# A nanobody against a Desulfolutivibrio cofactor biosynthesis protein, edit by edit

A glutamate juts from a helix of the target, within reach of all three of a nanobody's binding loops. The target is the dinitrogenase iron-molybdenum cofactor biosynthesis protein from Desulfolutivibrio, and the binder is a 121-residue VHH. All structures and binding effects here are computed predictions, not measurements.

Target sequence: MNEKTPVAPRPCLVCLACYEDRLASLLETAASLRLYRVADGRAIFAGECLMPGEGLPGLPGALRRAGVNRLVCGGATCRCVEMFLAAGIRMDPWIAGQVDEVLEAVVHDRVAALRAPGICPRRAAGGRGGRGRQ

Starting binder sequence: DVQLVESGGGLVQAGGSLRLSCAASGFTFSSAVMYWGRQAPGKGREWVSDIRPGDGRTYYASSVKGRFTISRDNAKNTLYLQMNNLKPEDTALYYCVKRETGRYSSLQFVWGQGTQVTVSS

Backbone model:
């Protein structure tokens, strides 16, 4: 229906959930939460965020306090994805790749091309109202 | 020192074609991710296309997909952009760009001097 064309890039702080030089396979197993300021076609390292002591339940709050706009990560449950969306953080789960490939995909708005199999089912119709059950 | 020298720009009527070239030196071209960028008058720099080393995967901005083709010749250290069905909005200074990897895989870039493309209506 309405083709969603990404608007011009705006400065934002993007978190990548990493293990060594690639995205961790699962969000909860990330060894580092690297922050990148994305603007003007660049992605510049801006520090790390620590995983909160309570783990994933505390992470949306920690990312919001750090000013993070977007999280790109590996595997995450549907409930986890909903938790970040409710906190106002754009989330791209089930992404696989080397950090440099992922950053290029972020800068050029093509992260979906790196999506791995196994994403949770979701209904696409009507925006955020639908949630897949299997 | 990295050197990127673009050529092949010019004036062309809408619907026409041009082929841009970029002669590269000062680095291992076959191992580099290479880009074309552009800057229209009074606007910021815009990513147009990129090509990966190895498997040669290519990516395009939506505004040029289907009309532009990026390619590389590793034996000649040369990057190309074939531009077909040109439109007045394609008028810009076109840059050859080499990706550089900074600290923690930060994305940084080396830009050439650019070659002017002007598409008349």

Numbering runs sequentially along each chain, without an antibody scheme. The glutamate is target E104, and its helix also carries acidic D100 and E101. Alongside lies a target strand bearing A43, I44 and F45, against which the binder's CDR3 rests. Each step edits the parent sequence, meaning the best design so far.

## R99->N

Does R99->N weaken the predicted interaction between binder and target? Yes, it weakens it.

In CDR3, binder R99 lies against target D100 and E104 and forms salt bridges with them. Asparagine is neutral and much shorter, so it probably cannot replace that pairing. The variant has no reliably modelled placement, and R99 stays.

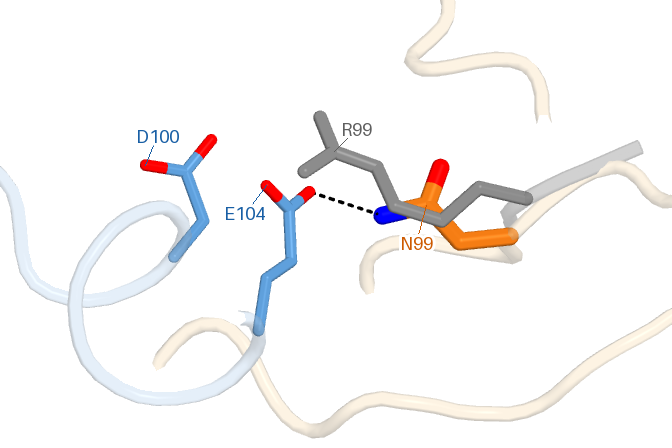
Binder edit R99->N, with the old side chain in gray, the new one in orange, and target D100 and E104 in blue. Here and below, any dashes link polar atoms that lie close in one sampled model; the text follows the consensus of the predictions, so the two can differ.

## Y104->W

Would the Y104->W variant bind less well than the parent sequence? Yes, it is predicted to bind less well.

Binder Y104, in CDR3, rests on target F45 and makes a backbone hydrogen bond to target Y36. Tryptophan is also aromatic, but its broad, rigid ring system may fit poorly here. With the variant's position uncertain, that remains an inference. The edit is dropped.

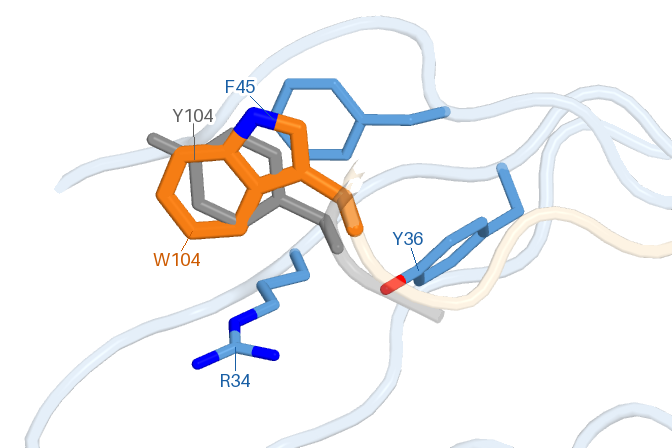
Binder edit Y104->W beside target R34, Y36 and F45.

## R52->N

Is R52->N a better binder, a worse one, or equivalent? A worse binder, by prediction.

Binder R52, in CDR2, forms salt bridges with target E101 and E104, although it also sits near positive target R110. Asparagine removes both attraction and repulsion, and the result suggests the attraction matters more. No dependable complex emerges, and the parent sequence stands.

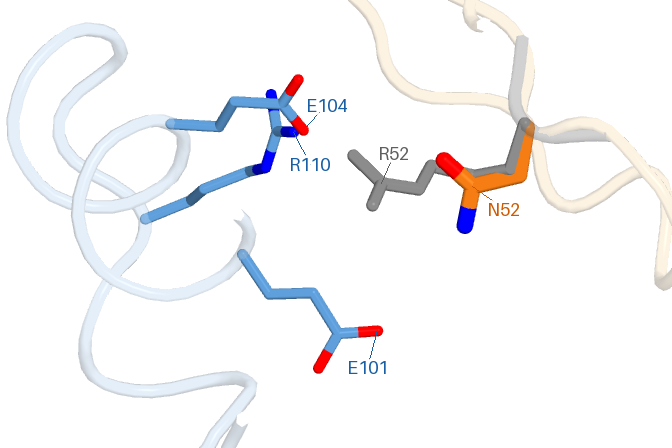
Binder edit R52->N, overlaid on the parent's pose, with target E101, E104 and R110.

## R99->H

What does R99->H do to binding? It weakens predicted binding.

Histidine is shorter than arginine and mostly uncharged at neutral pH, making it a likely poor substitute in the salt bridges to target D100 and E104. Its own contacts cannot be assigned with confidence. The binder keeps R99.

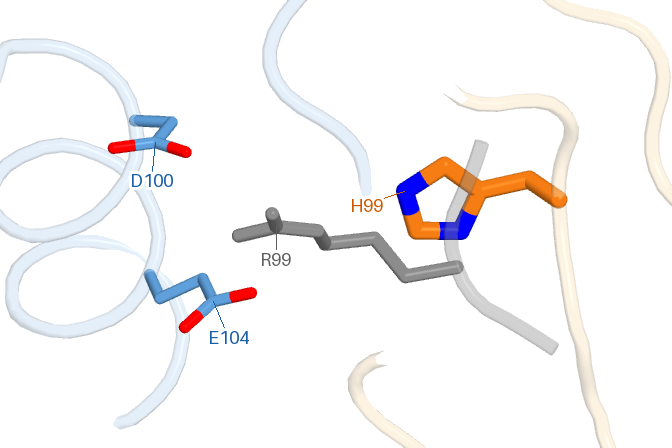
Binder edit R99->H, overlaid on the parent's pose, with target D100 and E104.

## R99->Q

Does R99->Q weaken the interaction? Yes, the computed interaction is weaker.

Glutamine reaches farther than asparagine and can donate hydrogen bonds, yet this variant also lacks a settled placement. Target D100 and E104 seem to call for a long, positive partner, with polarity alone falling short. Arginine remains.

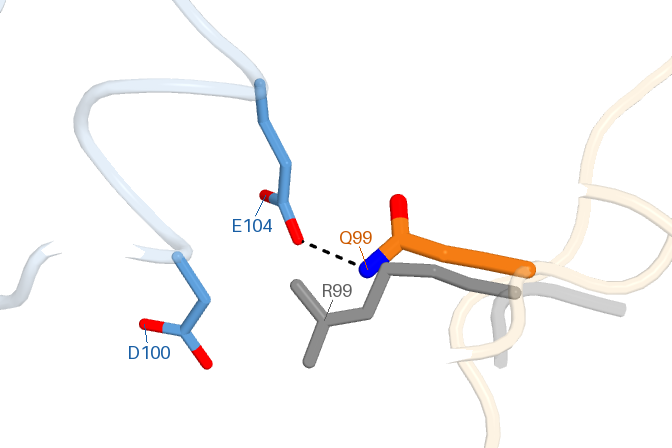
Binder edit R99->Q near target D100 and E104.

## S105->K

Would S105->K bind less well than the parent sequence? No, it is expected to bind about as well.

Binder S105, in CDR3, nestles against target V99 and D100. Lysine still touches target V99 but trades D100 for D21, with no salt bridge appearing. The exchange looks roughly even, and serine is retained.

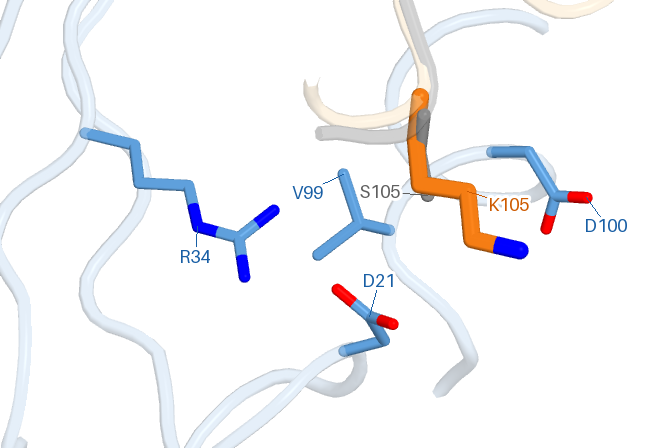
Binder edit S105->K among target D21, R34, V99 and D100.

## R52->K

How does R52->K rate: better, worse, or equivalent? It is a better binder in the prediction.

Lysine keeps the salt bridge to target E104, gives up the one to E101, and remains near target R110. Over in CDR3, binder Q108 now meets target I44, and binder F109 meets target G41. The slimmer cation may let the nanobody settle closer along the strand. K52 joins the parent sequence.

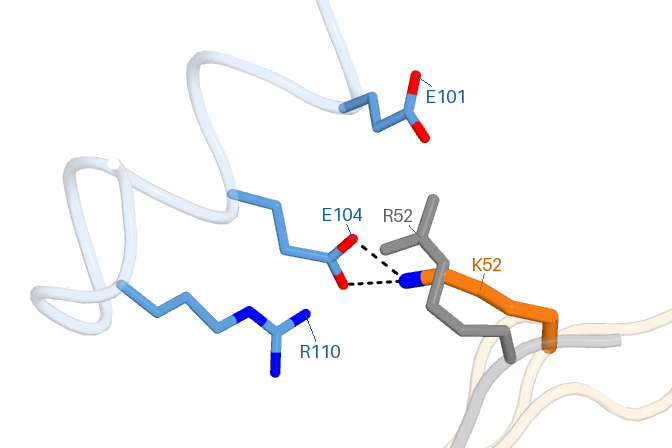
Binder edit R52->K with target E101, E104 and R110.

## F109->R

What does F109->R do to binding? It weakens predicted binding sharply.

Binder F109 lies on the target loop at G41, where the absence of a side chain lets a flat ring approach the backbone. Arginine replaces that ring with a flexible, charged group. The variant cannot be placed reliably, so contacts do not explain the size of the loss. The edit is set aside.

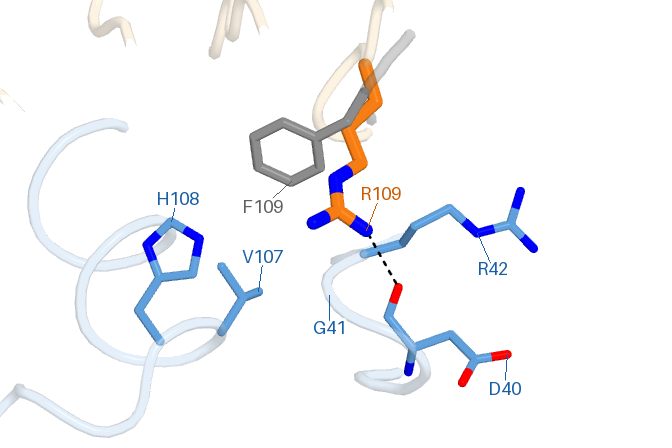
Binder edit F109->R near target D40, G41, R42, V107 and H108.

## S106->T

Does S106->T weaken the interaction? Yes, the modelled interaction is far weaker.

Binder S106, in CDR3, tucks against target I44 and hydrogen-bonds to the backbone of target F45. Threonine keeps the hydroxyl but adds a methyl group, which may crowd the strand or turn the hydroxyl away. There is no trustworthy structure to check this against. S106 stays.

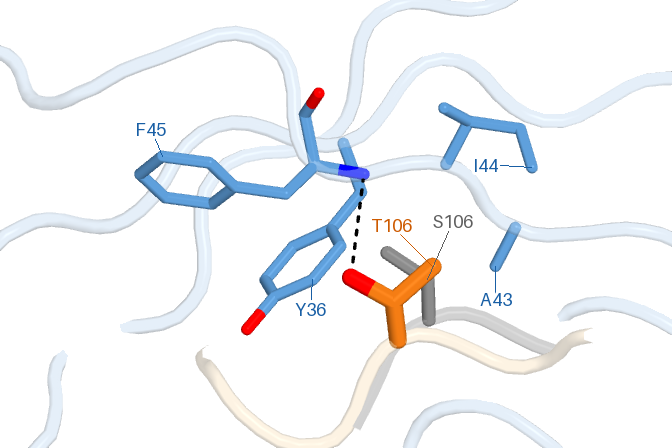
Binder edit S106->T beside target Y36, A43, I44 and F45.

## Y59->T/S106->R

Would Y59->T/S106->R bind less well than the parent sequence? Yes, far less well, according to the prediction.

Binder Y59, in CDR2, lies against target R110, offering an aromatic surface that threonine lacks. Arginine at binder position 106 puts a large group where serine bonds to the target backbone. Either edit could account for the loss of a well-defined complex, and neither is kept.

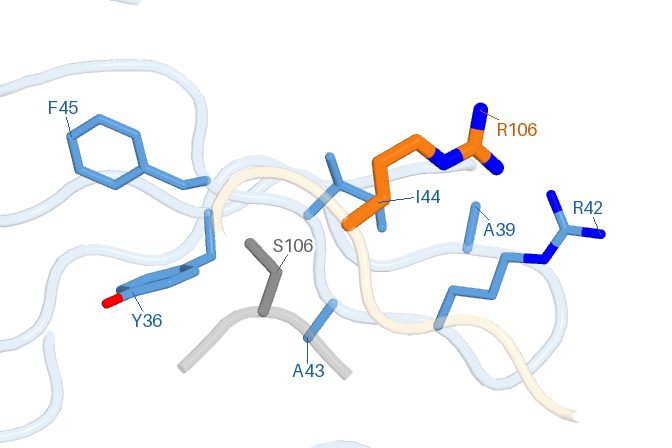
Binder edit S106->R, overlaid on the parent's pose, with target Y36, A39, R42, A43, I44 and F45.

## K52->R/S106->G

Is K52->R/S106->G better, worse, or equivalent? It is predicted to be a much worse binder.

The first edit undoes the earlier swap beside target E104. The second removes the hydroxyl facing target F45 and probably loosens CDR3. The binding geometry becomes uncertain, and the two effects cannot be separated. The parent sequence is unchanged.

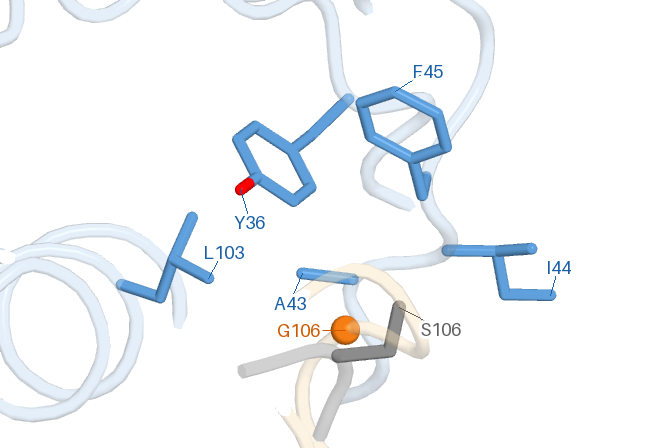
Binder edit S106->G with target Y36, A43, I44, F45 and L103.

## S106->V

What does S106->V do to binding? It greatly weakens computed binding.

Valine branches like threonine and has no hydroxyl to offer the backbone of target F45. Its greasy surface might seem suited to target I44, but no convincing complex results. The position appears to need both small size and a hydrogen-bonding group, so serine remains.

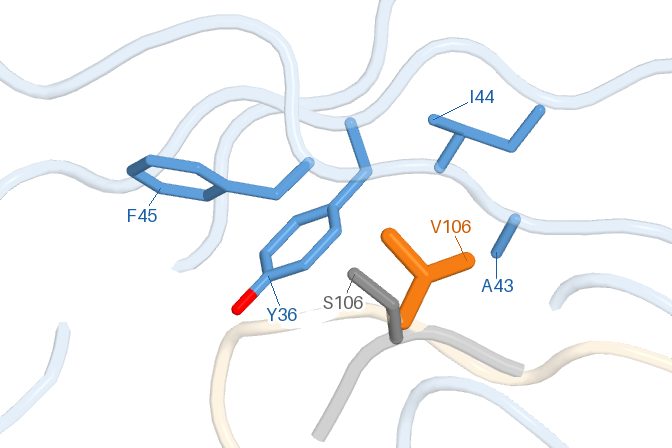
Binder edit S106->V next to target Y36, A43, I44 and F45.

## Y104->R/Q108->E

Does Y104->R/Q108->E weaken the interaction? No, the predicted interaction tightens.

Binder R104 preserves tyrosine's contact with target F45 and its backbone hydrogen bond to target Y36. It adds a salt bridge to target E48, at the price of approaching positive target R34. Unlike tryptophan, arginine is slender and flexible, which may let it lie across the ring and reach the acid.

Binder E108 touches target I44 as glutamine did, and binder L107 gains contact with target V107. The new salt bridge is a plausible contributor, but neither edit is tested alone. Both are carried forward.

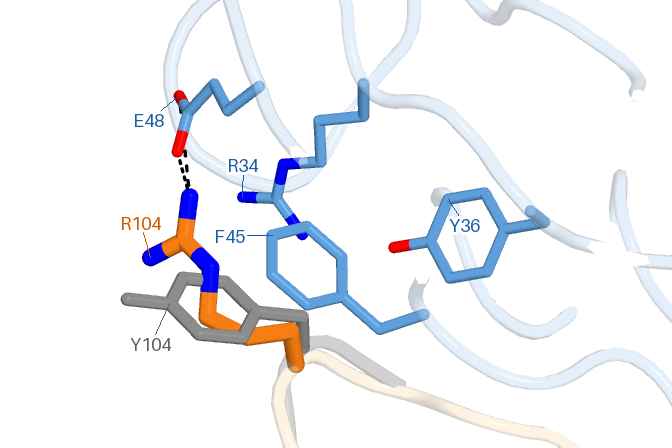
Binder edit Y104->R with target R34, Y36, F45 and E48.

## R57->Y/S106->T

Would R57->Y/S106->T bind less well than the parent sequence? Yes, it is expected to bind far less well.

Binder R57, in CDR2, has a salt bridge to target E101 that tyrosine cannot make. Threonine again replaces the serine against target I44 and F45, and the variant finds no clear placement. S106->T was costly alone, making it a likely cause, while the share of R57->Y is unknown. Both are dropped.

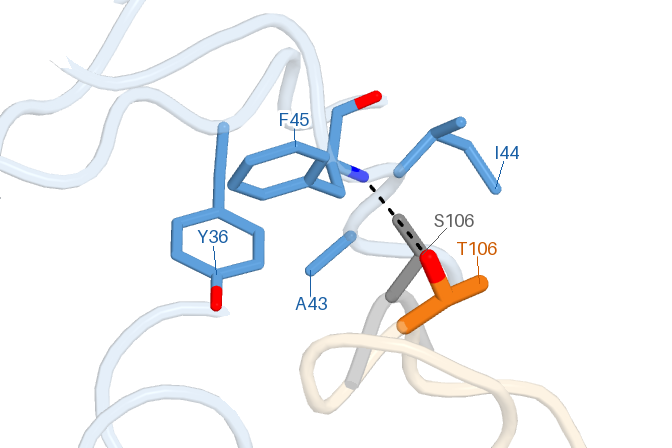
Binder edit S106->T alongside target Y36, A43, I44 and F45.

## F109->R on the current parent

Is F109->R better, worse, or equivalent in this background? The prediction makes it a better binder.

In this parent, binder F109 only grazes target G41. Arginine settles against that glycine, hydrogen-bonds to its backbone, and also bonds to target H108. Meanwhile, binder K52 loses its salt bridge to target E104.

The same edit fared badly before Y104->R/Q108->E. Perhaps neighbouring binder E108 offsets the added charge, or the loop sits differently. Either way, an edit's value can depend on the surrounding sequence. R109 is kept.

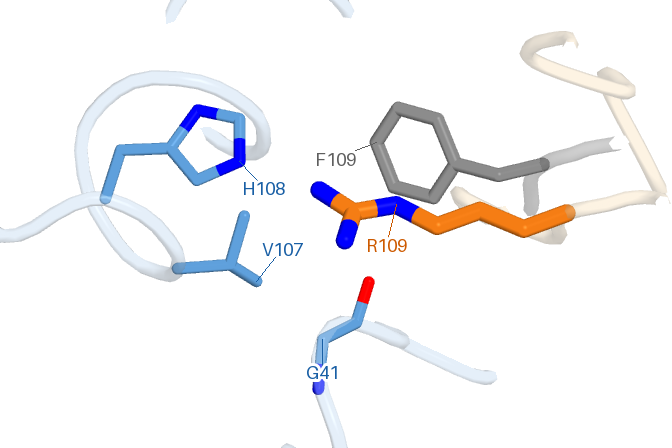
Binder edit F109->R with target G41, V107 and H108.

## K52->Q

What does K52->Q do to binding? It weakens modelled binding severely.

Binder K52 now shows only an unfavorable closeness to target R110, so a neutral residue might seem a relief. Glutamine just brushes that arginine, while binder R104 loses a backbone hydrogen bond to target R34. These contacts hardly explain so large a drop, though lysine may supply longer-range attraction to the acidic helix. K52 stays.

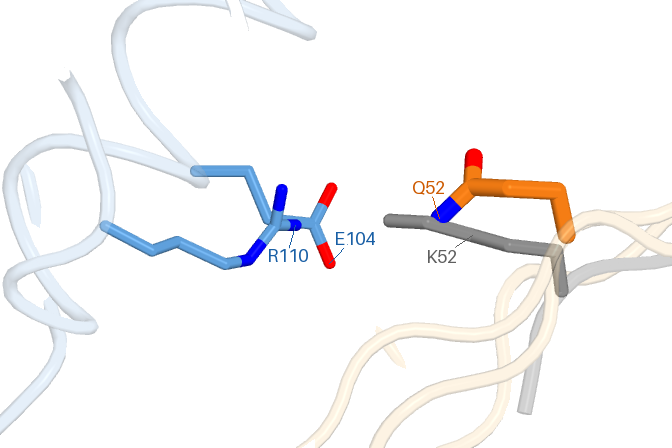
Binder edit K52->Q near target E104 and R110.

## V33->K

Does V33->K weaken the interaction? Yes, it is predicted to.

Binder V33, in CDR1, makes only glancing contact with target E104. Lysine does likewise and forms no salt bridge, although binder W47 gains contact with target R110. The contacts offer no clear cause, but an unpaired charge at the interface may be costly. Valine is retained.

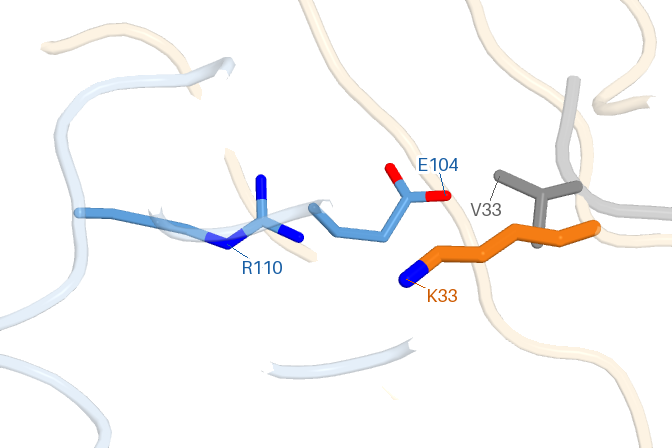
Binder edit V33->K with target E104 and R110.

## K52->R

Would K52->R bind less well than the parent sequence? No, its computed binding is about the same.

Arginine forms salt bridges with target D100 and E104, where lysine merely sits near target R110. The added pairings bring no clear gain, suggesting that in this background positive charge matters more than its exact partners. The parent keeps K52.

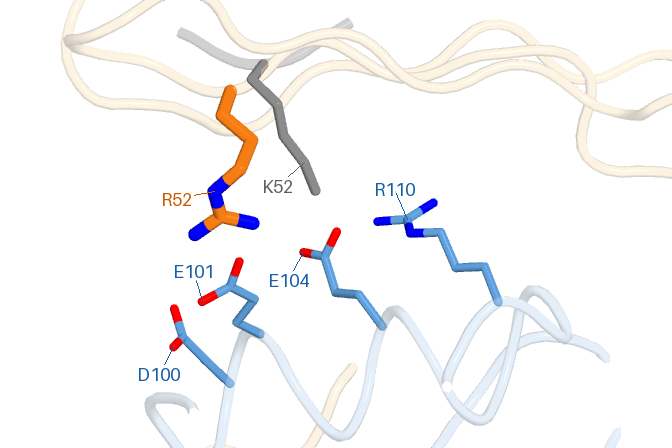
Binder edit K52->R among target D100, E101, E104 and R110.

## The best design: R52->K/Y104->R/Q108->E/F109->R

The top-ranked variant is predicted to bind far better than the start, with moderate confidence in its modelled interface.

Final binder sequence: DVQLVESGGGLVQAGGSLRLSCAASGFTFSSAVMYWGRQAPGKGREWVSDIKPGDGRTYYASSVKGRFTISRDNAKNTLYLQMNNLKPEDTALYYCVKRETGRRSSLERVWGQGTQVTVSS

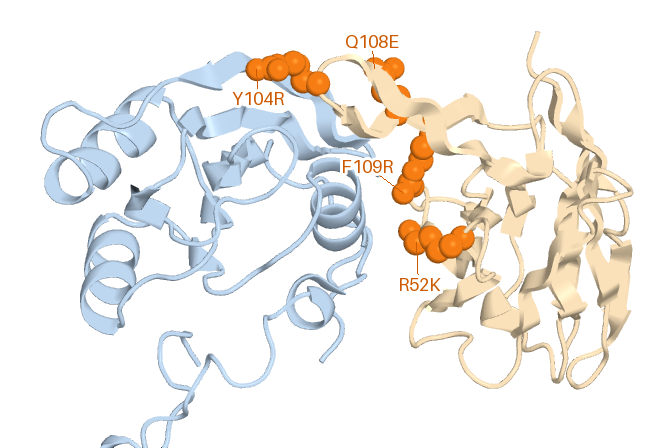
The final complex, with the target in pale blue, the binder in pale orange, and side chains that differ from the start as orange spheres.

## What this target wants

The predictions favor a CDR3 fitted closely to the target strand. Binder S106 bonds to the backbone of target F45, while binder L107 pairs its backbone with target A43 and rests its hydrophobic side chain on target L103 and V107. Binder R104 and E108 are favored as a pair, forming salt bridges with target E48 and R42 respectively. With those present, arginine at binder position 109 suits target G41 and H108. Binder position 105 accepts serine or lysine.

Facing the acidic helix, the predictions favor positive charge: arginine at binder position 99, and lysine at 52, where arginine does about as well in the final background. Binder Y35, W47 and Y59 supply aromatic surfaces around target H108 and R110, and binder D50 pairs with that arginine, though none of these is tested alone.

They disfavor neutral residues at binder positions 52 and 99, tryptophan at 104 and lysine at 33. Above all, they favor leaving binder S106 alone, since every variant that replaces it is predicted to bind far worse.